A minibinder for a Streptomyces oxidase family protein, swap by swap

The surface covered by this binder was a stretch of beta sheet bearing small nonpolar and aromatic side chains, bordered by loops and a helix. It belonged to a pyridoxamine 5'-phosphate oxidase family protein from Streptomyces. All structures and binding effects described here were computed, and it would take experiments to confirm them.

Target sequence: MVLATADAHGRPWSSPVYFAHEGYREFFWVSSPDVRHSRNIAVRPEVGISVFDSSAAIGTGQGAYVSAVAARVEGEGLAHGLDVFSRRSVLHGGRVWTAEDVRGDSGMRLYRAVAGGHSILAKDGQPDHRVAVELG

Starting binder, 66 residues: SKKPRKGETPEEFFLRRLYEALDNYPDGKEIKKMLKKAEASGDPAKLKALMDLVEVFLREFDLLNQ

The two are predicted to dock like this:
């Protein structure tokens, strides 16, 4: 899956990111604050999230697309975000993450994106267009 | 089950497979509530769009093909 960010001048950047989510409304990941996508978020918090199987045959793939606002999680919400991320991490062979792993002398921080809109690739025979998804 | 039941439409079968997969998914109960609300809305396009979103996340991160 891919996180799309841009710098203050609108220069785009794409990053492969492992994320967890809660009800497709909140997305969490762990990254260094010094990597490009983290630096971009610090100055321009609007992000795109894409989930797409690039191994699918051309014309058969499906994708989910999310528009969101991202920020580093500090203080309130850290415990909740780490719980969401850790449950997903353990399910996929990873580990539990603690507050000490994402603060202080750690080189890593927890990030959160709040979704503003969802869409799916239309499968109606028309070229490259998306359909909005309402979560309710 | 990977096979339709007698009298089950393809959409009904697909929805049942999504429900079964969501039993093993973090937040599976909340996502099922979203699907049930979309189904109750009586808007087939709304339900289909949500089912397709759920399928993408299940296939790419979760358990639909396991």
């Amino acid at each position: 899956m891919v996180l799309a960010t841009a710098d203050a001048h609108g220069r785009p950047w794409s990053s492969p990111v492992y994320f967890a989510h809660e009800g497709y409304r909140e997305f969490f990941w762990v990254s260094s604050p010094d990597v490009r996508h983290s630096r971009n978020i610090a100055v321009r918090p609007e992000v795109g999230i894409s989930v797409f199987d690039s191994s699918a045959a051309i014309g058969t793939g499906q994708g989910a697309y999310v528009s969101a606002v991202a920020a580093r999680v500090e203080g309130e919400g850290l415990a909740h975000g780490l719980d969401v991320f850790s449950r997903r991490s353990v399910l996929h062979g990873g580990r539990v993450w603690t507050a000490e792993d994402v603060r202080g002398d750690s080189g890593m921080r927890l990030y959160r994106a709040v979704a503003g809109g969802h869409s799916i690739l239309a499968k109606d025979g028309q070229p490259d267009h998306r359909v909005a998804v309402e979560l309710g | 089950s990977k096979k339709p039941r007698k009298g089950e439409t393809p959409e009904e079968f697909f929805l049942r497979r999504l429900y079964e997969a969501l039993d093993n998914y973090p937040d599976g109960k909340e996502i099922k509530k979203m699907l049930k609300k979309a189904e109750a809305s009586g808007d087939p396009a709304k339900l289909k769009a949500l089912m397709d979103l759920v399928e993408v996340f299940l296939r790419e991160f979760d358990l639909l093909n396991q």

The binder laid its third helix across the sheet. Its L53, V56 and F57 covered a patch that included target Y24, F27, V51 and A64, with its L50 and F61 at either end. The binder's second helix and the loop before it met the edge around target H21 and G23. Each design was built from and compared with the best so far, called the reference, beginning with this sequence.

The first design swapped D to K at position 52, F to L at position 57 and F to W at position 61, and it was predicted to impair binding. Binder F57 had touched target H21, Y24, F27, V51 and A64, whereas leucine reached only Y24. Position 61 left target M1 and R88 for L91, while position 52 stayed against target I120. Leucine probably underfilled the central patch, though the swaps were not tested separately.

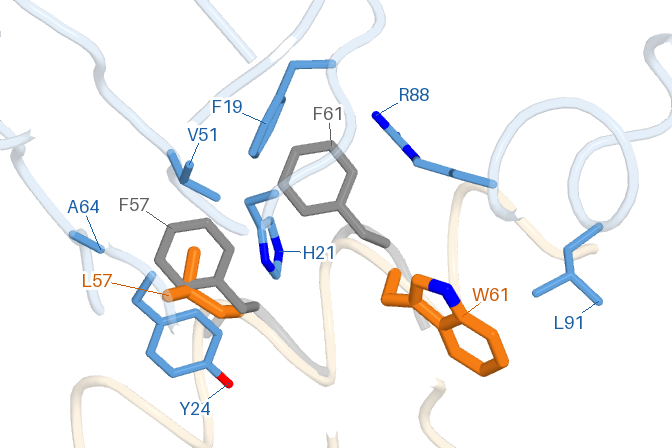
F to L at position 57 and F to W at position 61, with old side chains in gray, new ones in orange and target residues, including Y24, V51 and L91, in blue. Throughout, dashed lines are the polar contacts of just the one model drawn; the text follows the consensus of the predictions, so the two can differ.

Next came P to A at position 26, L to V at position 50 and V to E at position 56. Predicted affinity fell sharply. The old residues had rested on target L91, V133 and the patch around V51, respectively. The new binder could not be placed reliably, so there were no new contacts to interpret, although a charge facing that largely nonpolar patch was a plausible cause.

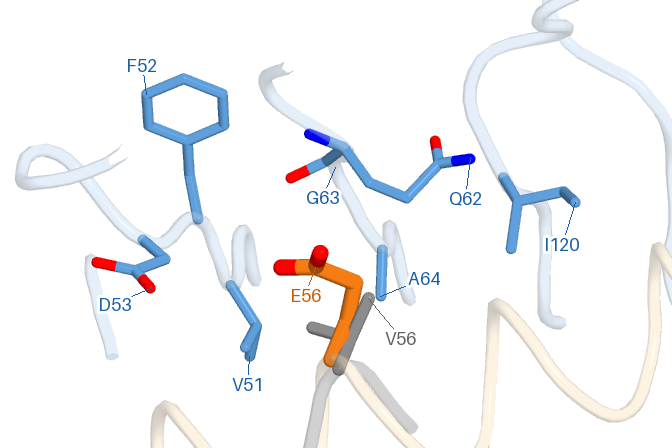
V to E at position 56, with target V51, D53, Q62 and A64.

Pairing V to L at position 54 with V to E at position 56 also brought a large predicted loss. Binder L54 still met target Y24, but E56 kept only target Q62 and A64, giving up V51 and G63. Binder F57 also slipped off target H21 and F27. Taking a carboxylate out of water is costly, which may explain why both designs carrying E56 fared so poorly.

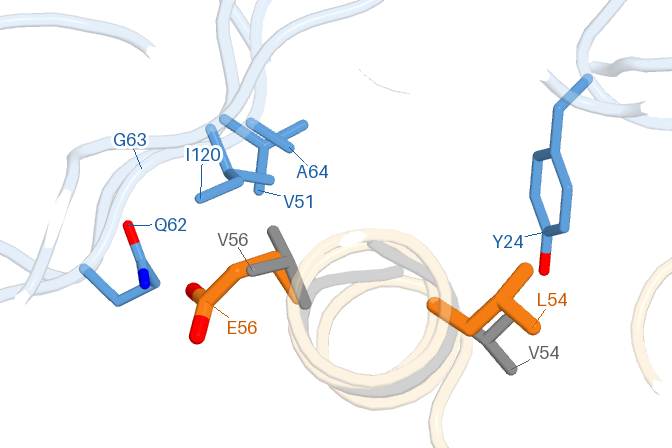
V to E at position 56 and V to L at position 54, with target Y24, V51, Q62 and A64.

The fourth design, K to R at position 46 with L to F at position 53, was predicted to improve binding. Lysine had only grazed target E134, whereas arginine lay against it and formed a salt bridge. Phenylalanine kept leucine's contacts with target Y24 and V133 and traded I120 for A64, V66 and H118, suggesting that the broad ring covered the sheet more fully. Either swap could have supplied the gain, and both entered the new reference.

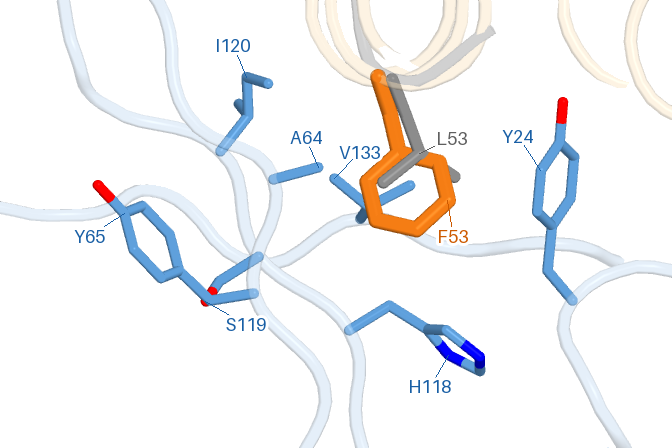
L to F at position 53, with target Y24, A64, H118 and V133.

Swapping K to R at position 36 and Q to N at position 66 left predicted affinity about the same. Neither position had a lasting contact with the target before or after, and both swaps preserved the side chain's character. The reference stayed as it was.

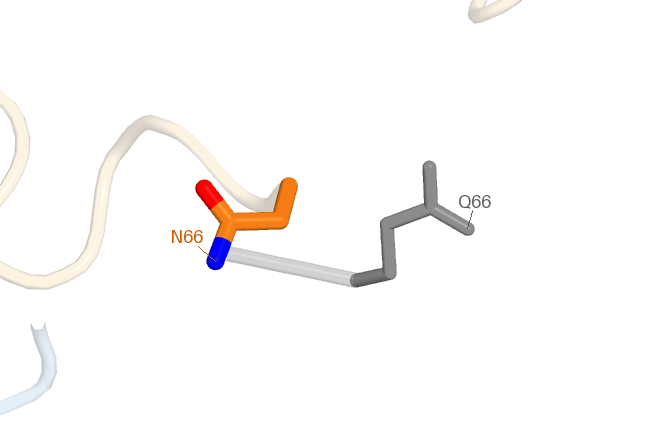
Q to N at position 66, with the old binder laid onto the new pose and no target residue near enough to draw.

The sixth design combined K to P at position 29, E to Q at position 30 and Q to N at position 66, for a predicted gain. Binder E30 had lacked a steady partner, but Q30 hydrogen bonded to target E22. A neutral amide plausibly suited that acidic neighbor better than another acid. Binder P29 and N66 stayed clear of the target, though proline might have shaped the start of the second helix. Meanwhile, binder Y25 and L63 replaced P26 against target L91. All three swaps were carried forward in the new reference.

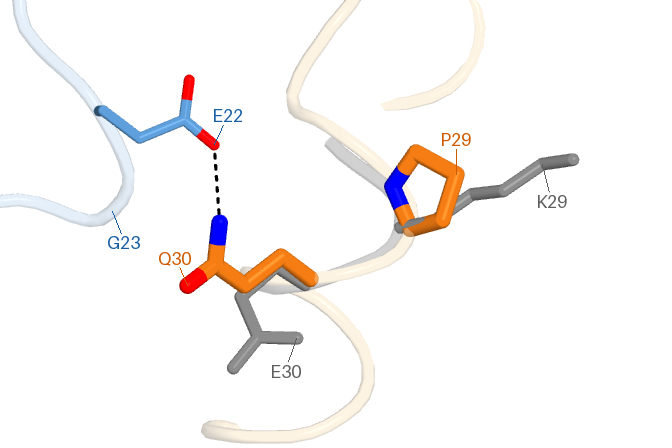
E to Q at position 30 and K to P at position 29, with target E22 and G23.

With R to E at position 46 and L to N at position 50, the binder was far less likely to bind, by the model. The salt bridge to target E134 disappeared as an acid replaced the positive partner. Binder N50 hydrogen bonded to the backbone of target E134 and G136 but lost leucine's contact with V133. The new polar bonds apparently could not repay the lost charge pairing and nonpolar cover.

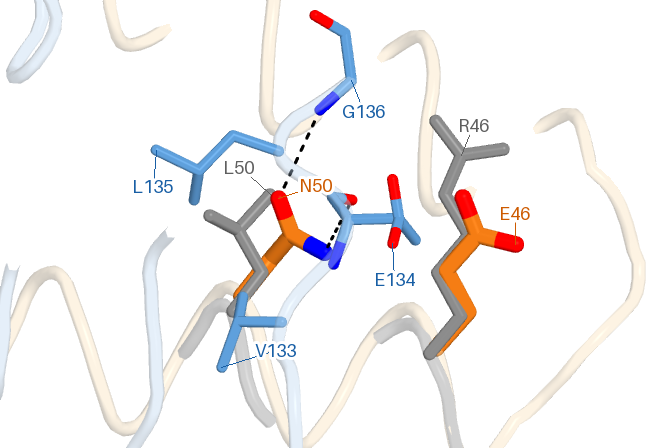
L to N at position 50 and R to E at position 46, with target V133 through G136.

The eighth design swapped E to W at position 60 and F to L at position 61, and it was expected to reduce affinity. In the reference, binder F61 sat against target F19, H21 and R88, with its backbone hydrogen bonded to H92. Leucine merely brushed target H92. Binder W60 kept target V51 and exchanged F19 for M1. Vacating the site of the F61 ring seemed the likelier cost.

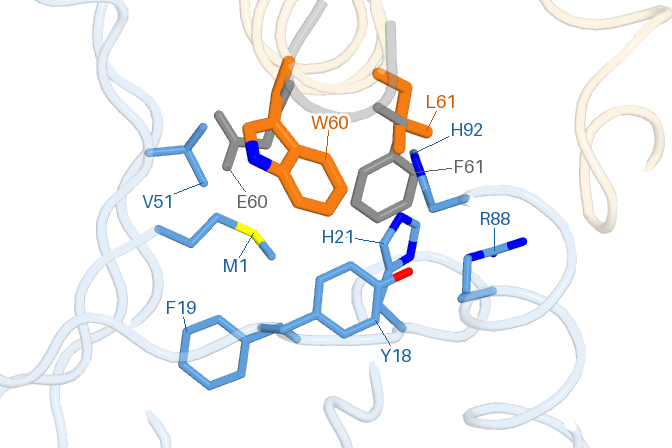
E to W at position 60 and F to L at position 61, with target M1, F19, R88 and H92.

Y to W at position 25, V to L at position 54 and F to M at position 61 together gave a large predicted loss. Binder Y25 had hydrogen bonded to target H21 and leaned on H21 and L91, but tryptophan found no lasting partner. Methionine retained the contacts of binder F61 and added others, and binder L54 still touched target Y24. The contacts pointed to position 25, although leucine at 54 had now appeared in two large predicted losses and could not be cleared.

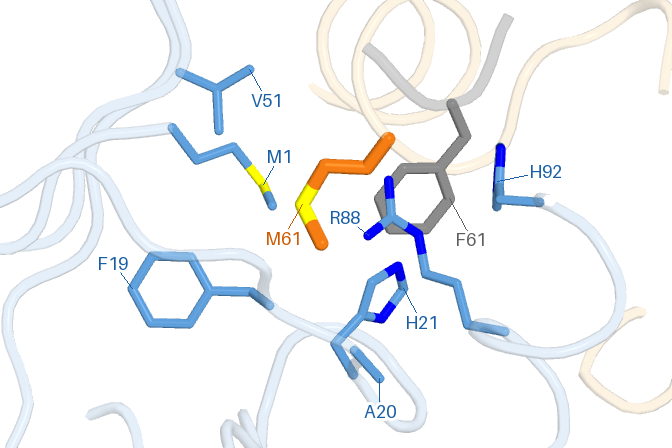
F to M at position 61, with target M1, F19, H21, R88 and H92.

The tenth design made D to R at position 52 and F to W at position 57, and predicted affinity fell. Position 52 remained on target I120. Tryptophan kept most of phenylalanine's partners, trading target F19 for M1 and H21. However, binder E60 and F61 also left target F19, and binder Y25 lost its hydrogen bond, hinting that the larger ring disturbed its neighbors.

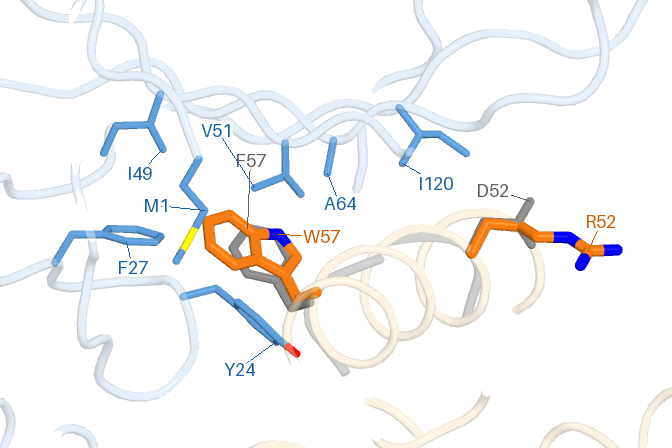
F to W at position 57 and D to R at position 52, with target Y24, F27, V51 and I120.

Swapping D to E at position 27, M to Q at position 34 and V to S at position 56 was predicted to impair binding. Position 27 gave up its hydrogen bond to the backbone of target G23 for a salt bridge with target R87, while binder Q34 bonded to that backbone instead. Serine only skimmed target V51, Q62 and A64, which valine had covered, so a small polar side chain probably left that patch underfilled.

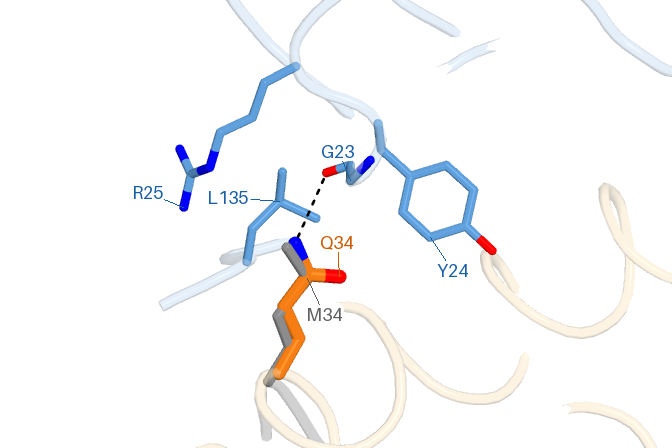
M to Q at position 34, with target G23, Y24 and L135.

The twelfth design carried P to E at position 26, D to K at position 27 and V to F at position 56. It was expected to reduce affinity greatly. Binder E26 and K27 formed salt bridges with target R87 and E22, and F56 spread onto target F52, D53 and G63. Those additions did not explain the result. The cost may have lain elsewhere, since binder Y25 lost both its hydrogen bond to target H21 and its contact with L91.

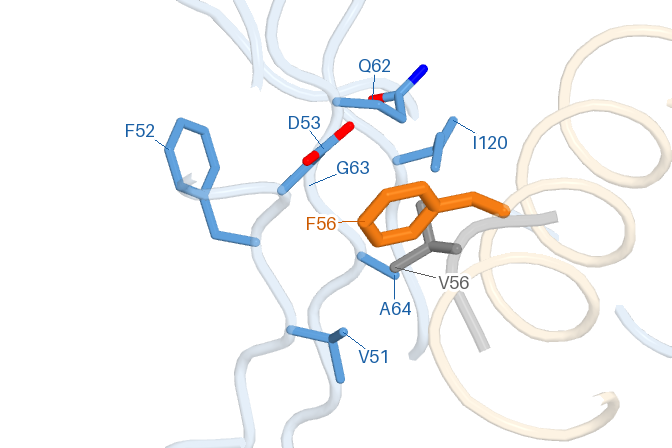
V to F at position 56, with target V51, F52, D53 and Q62.

With R to K at position 46, A to M at position 49 and V to T at position 56, the binder was less likely to bind, by the model. Lysine kept the salt bridge to target E134, methionine settled on target I120 and V131, and threonine retained valine's partners. No cause was obvious, though a hydroxyl now faced the nonpolar patch and binder Y25 again lost its hydrogen bond.

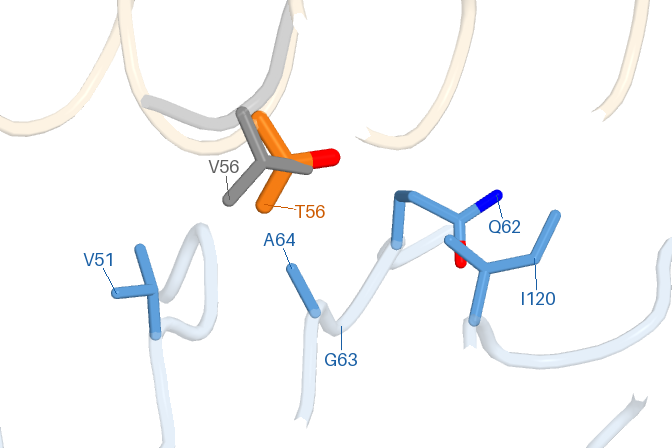
V to T at position 56, with target V51, Q62, G63 and A64.

The fourteenth design paired R to K at position 46 with F to V at position 61, for a predicted loss. This time lysine hardly reached target E134. Valine touched target M1 and V51 in place of F19, H21 and R88, and the backbone bond to H92 was gone. Both ends of the binder's third helix seemed less well anchored.

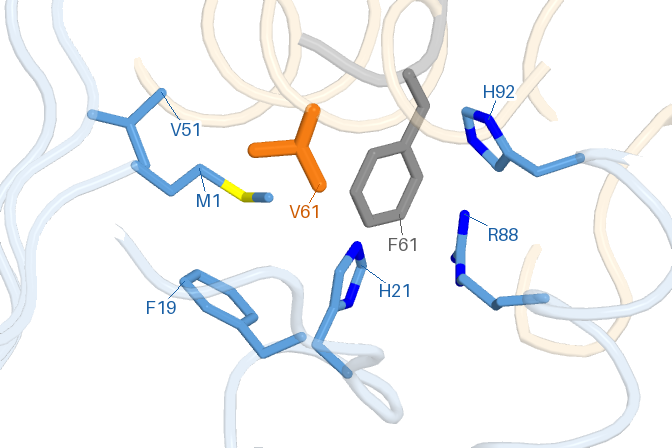
F to V at position 61, with target M1, F19, V51 and R88.

After R to Q at position 46 and L to K at position 50, predicted affinity fell. Both new side chains hydrogen bonded to the target backbone at E134, but the salt bridge and leucine's contact with target V133 vanished. As in the seventh design, backbone bonds appeared to be a poor substitute.

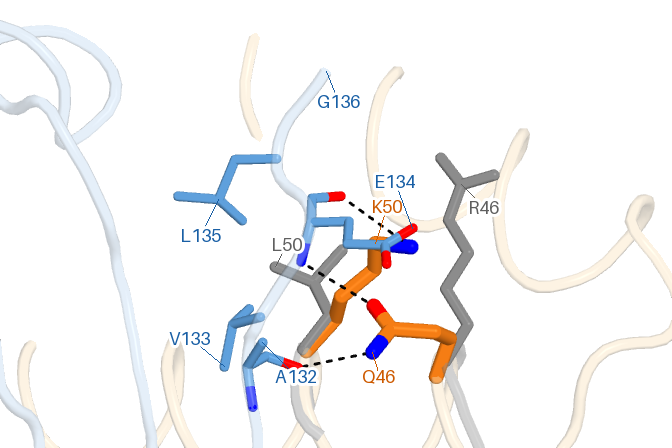
R to Q at position 46 and L to K at position 50, with target A132 through G136.

The sixteenth design swapped D to K at position 52, V to L at position 56 and F to Y at position 57, and it was predicted to impair binding. Lysine kept target I120 and added Q62, leucine lost target V51, and tyrosine preserved all of phenylalanine's partners. These modest shifts left the cause uncertain, with a poorer fit at 56 or a buried hydroxyl at 57 both plausible.

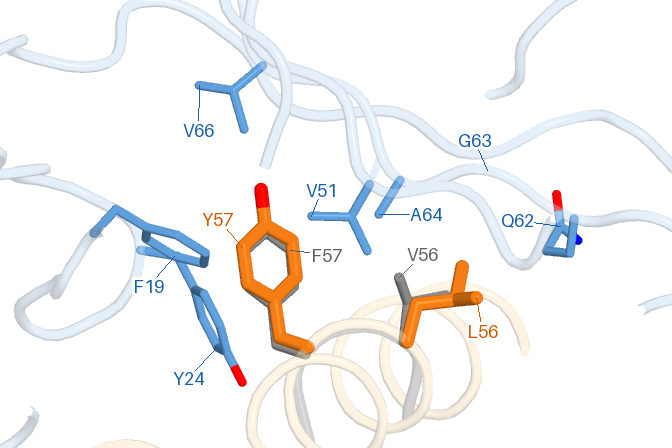
F to Y at position 57 and V to L at position 56, with target F19, Y24, V51 and A64.

D to E at position 27 with F to K at position 61 was expected to reduce affinity. The longer acid again lost the hydrogen bond to the backbone of target G23. Lysine left target F19 and H21 and put its positive charge beside target R88, where repulsion probably added to the cost of losing the ring.

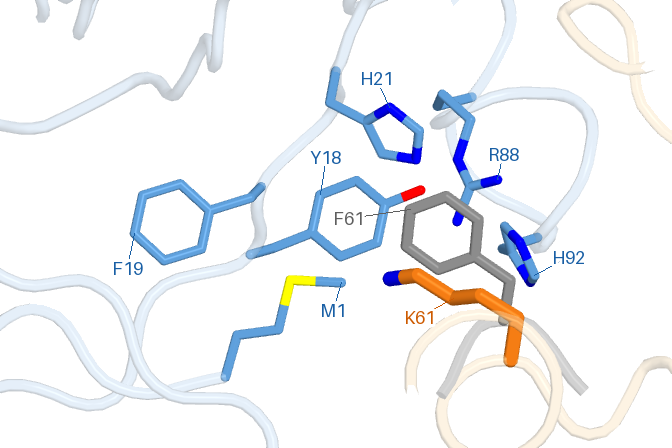
F to K at position 61, with target F19, H21, R88 and H92.

The eighteenth design combined D to A at position 27, K to Q at position 37 and E to D at position 60, giving a predicted loss. Alanine removed an acid near target E22 but also the hydrogen bond to target G23, which may have mattered more. Binder Q37 only grazed the end of the target chain, and the shorter D60 reached target V51 but no longer F19.

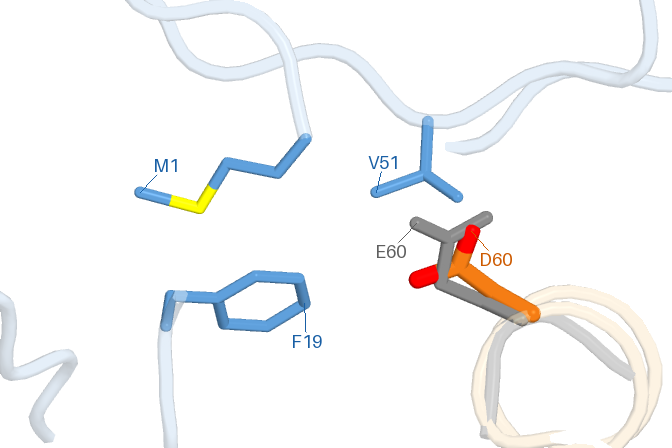
E to D at position 60, with target M1, F19 and V51.

Swapping R to K at position 46 and L to Q at position 63 made the binder less likely to bind, by the model. Lysine preserved the salt bridge to target E134, but glutamine abandoned target L91. Binder Y25 and F61 also lost their hydrogen bonds, suggesting a looser fit beside the target's helix.

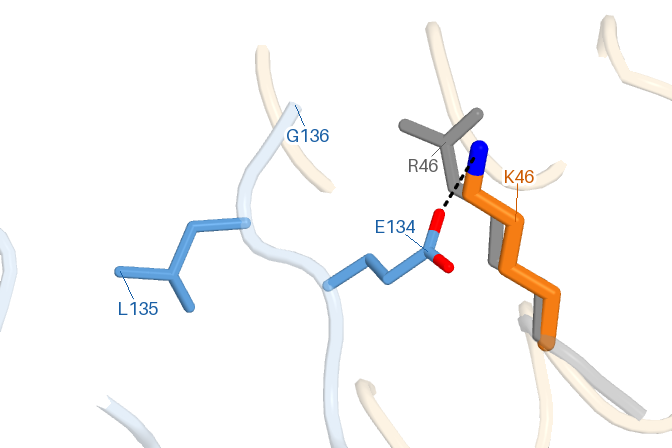
R to K at position 46, with target E134, L135 and G136.

The best design overall was the sixth, with a confidently modelled interface and a large predicted gain over the start. It carried K to P at position 29, E to Q at position 30, K to R at position 46, L to F at position 53 and Q to N at position 66.

Final binder: SKKPRKGETPEEFFLRRLYEALDNYPDGPQIKKMLKKAEASGDPARLKALMDFVEVFLREFDLLNN

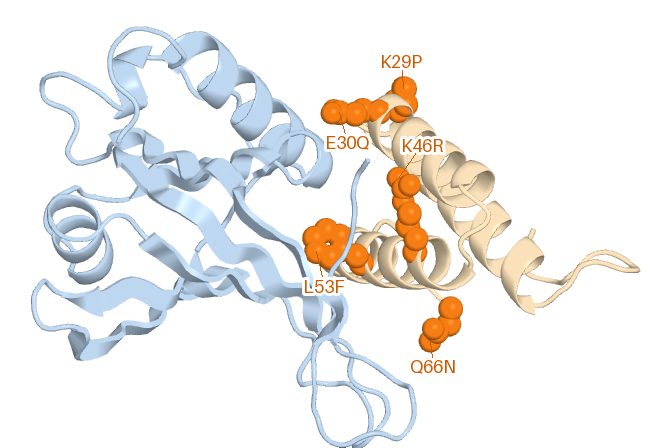
The whole final complex, with the target in pale blue, the binder in pale orange and side chains that differ from the start as orange spheres.

Because swaps always came in groups, the preferences at single positions remained inferences. The predictions favored a nonpolar face on the binder's third helix: F53 and F57 over the patch around target Y24 and A64, compact V56 beside target V51, L50 on target V133, and F61 against target F19, H21 and R88. Around that core they favored arginine at 46 to pair with target E134, a neutral amide at 30 for target E22, and hydrogen bonds from binder Y25 to target H21 and from binder D27 to the backbone of target G23. Binder E60 on target F19 and binder L63 on target L91 completed the rim.

The predictions argued against polar or charged side chains at 50 and 56, and against like charges facing target E134 or R88. They also disfavored smaller side chains at 57 and 61, and extra bulk at 25, 54, 56 or 57. New salt bridges and hydrogen bonds did not rescue designs that gave up nonpolar cover or dislodged binder Y25.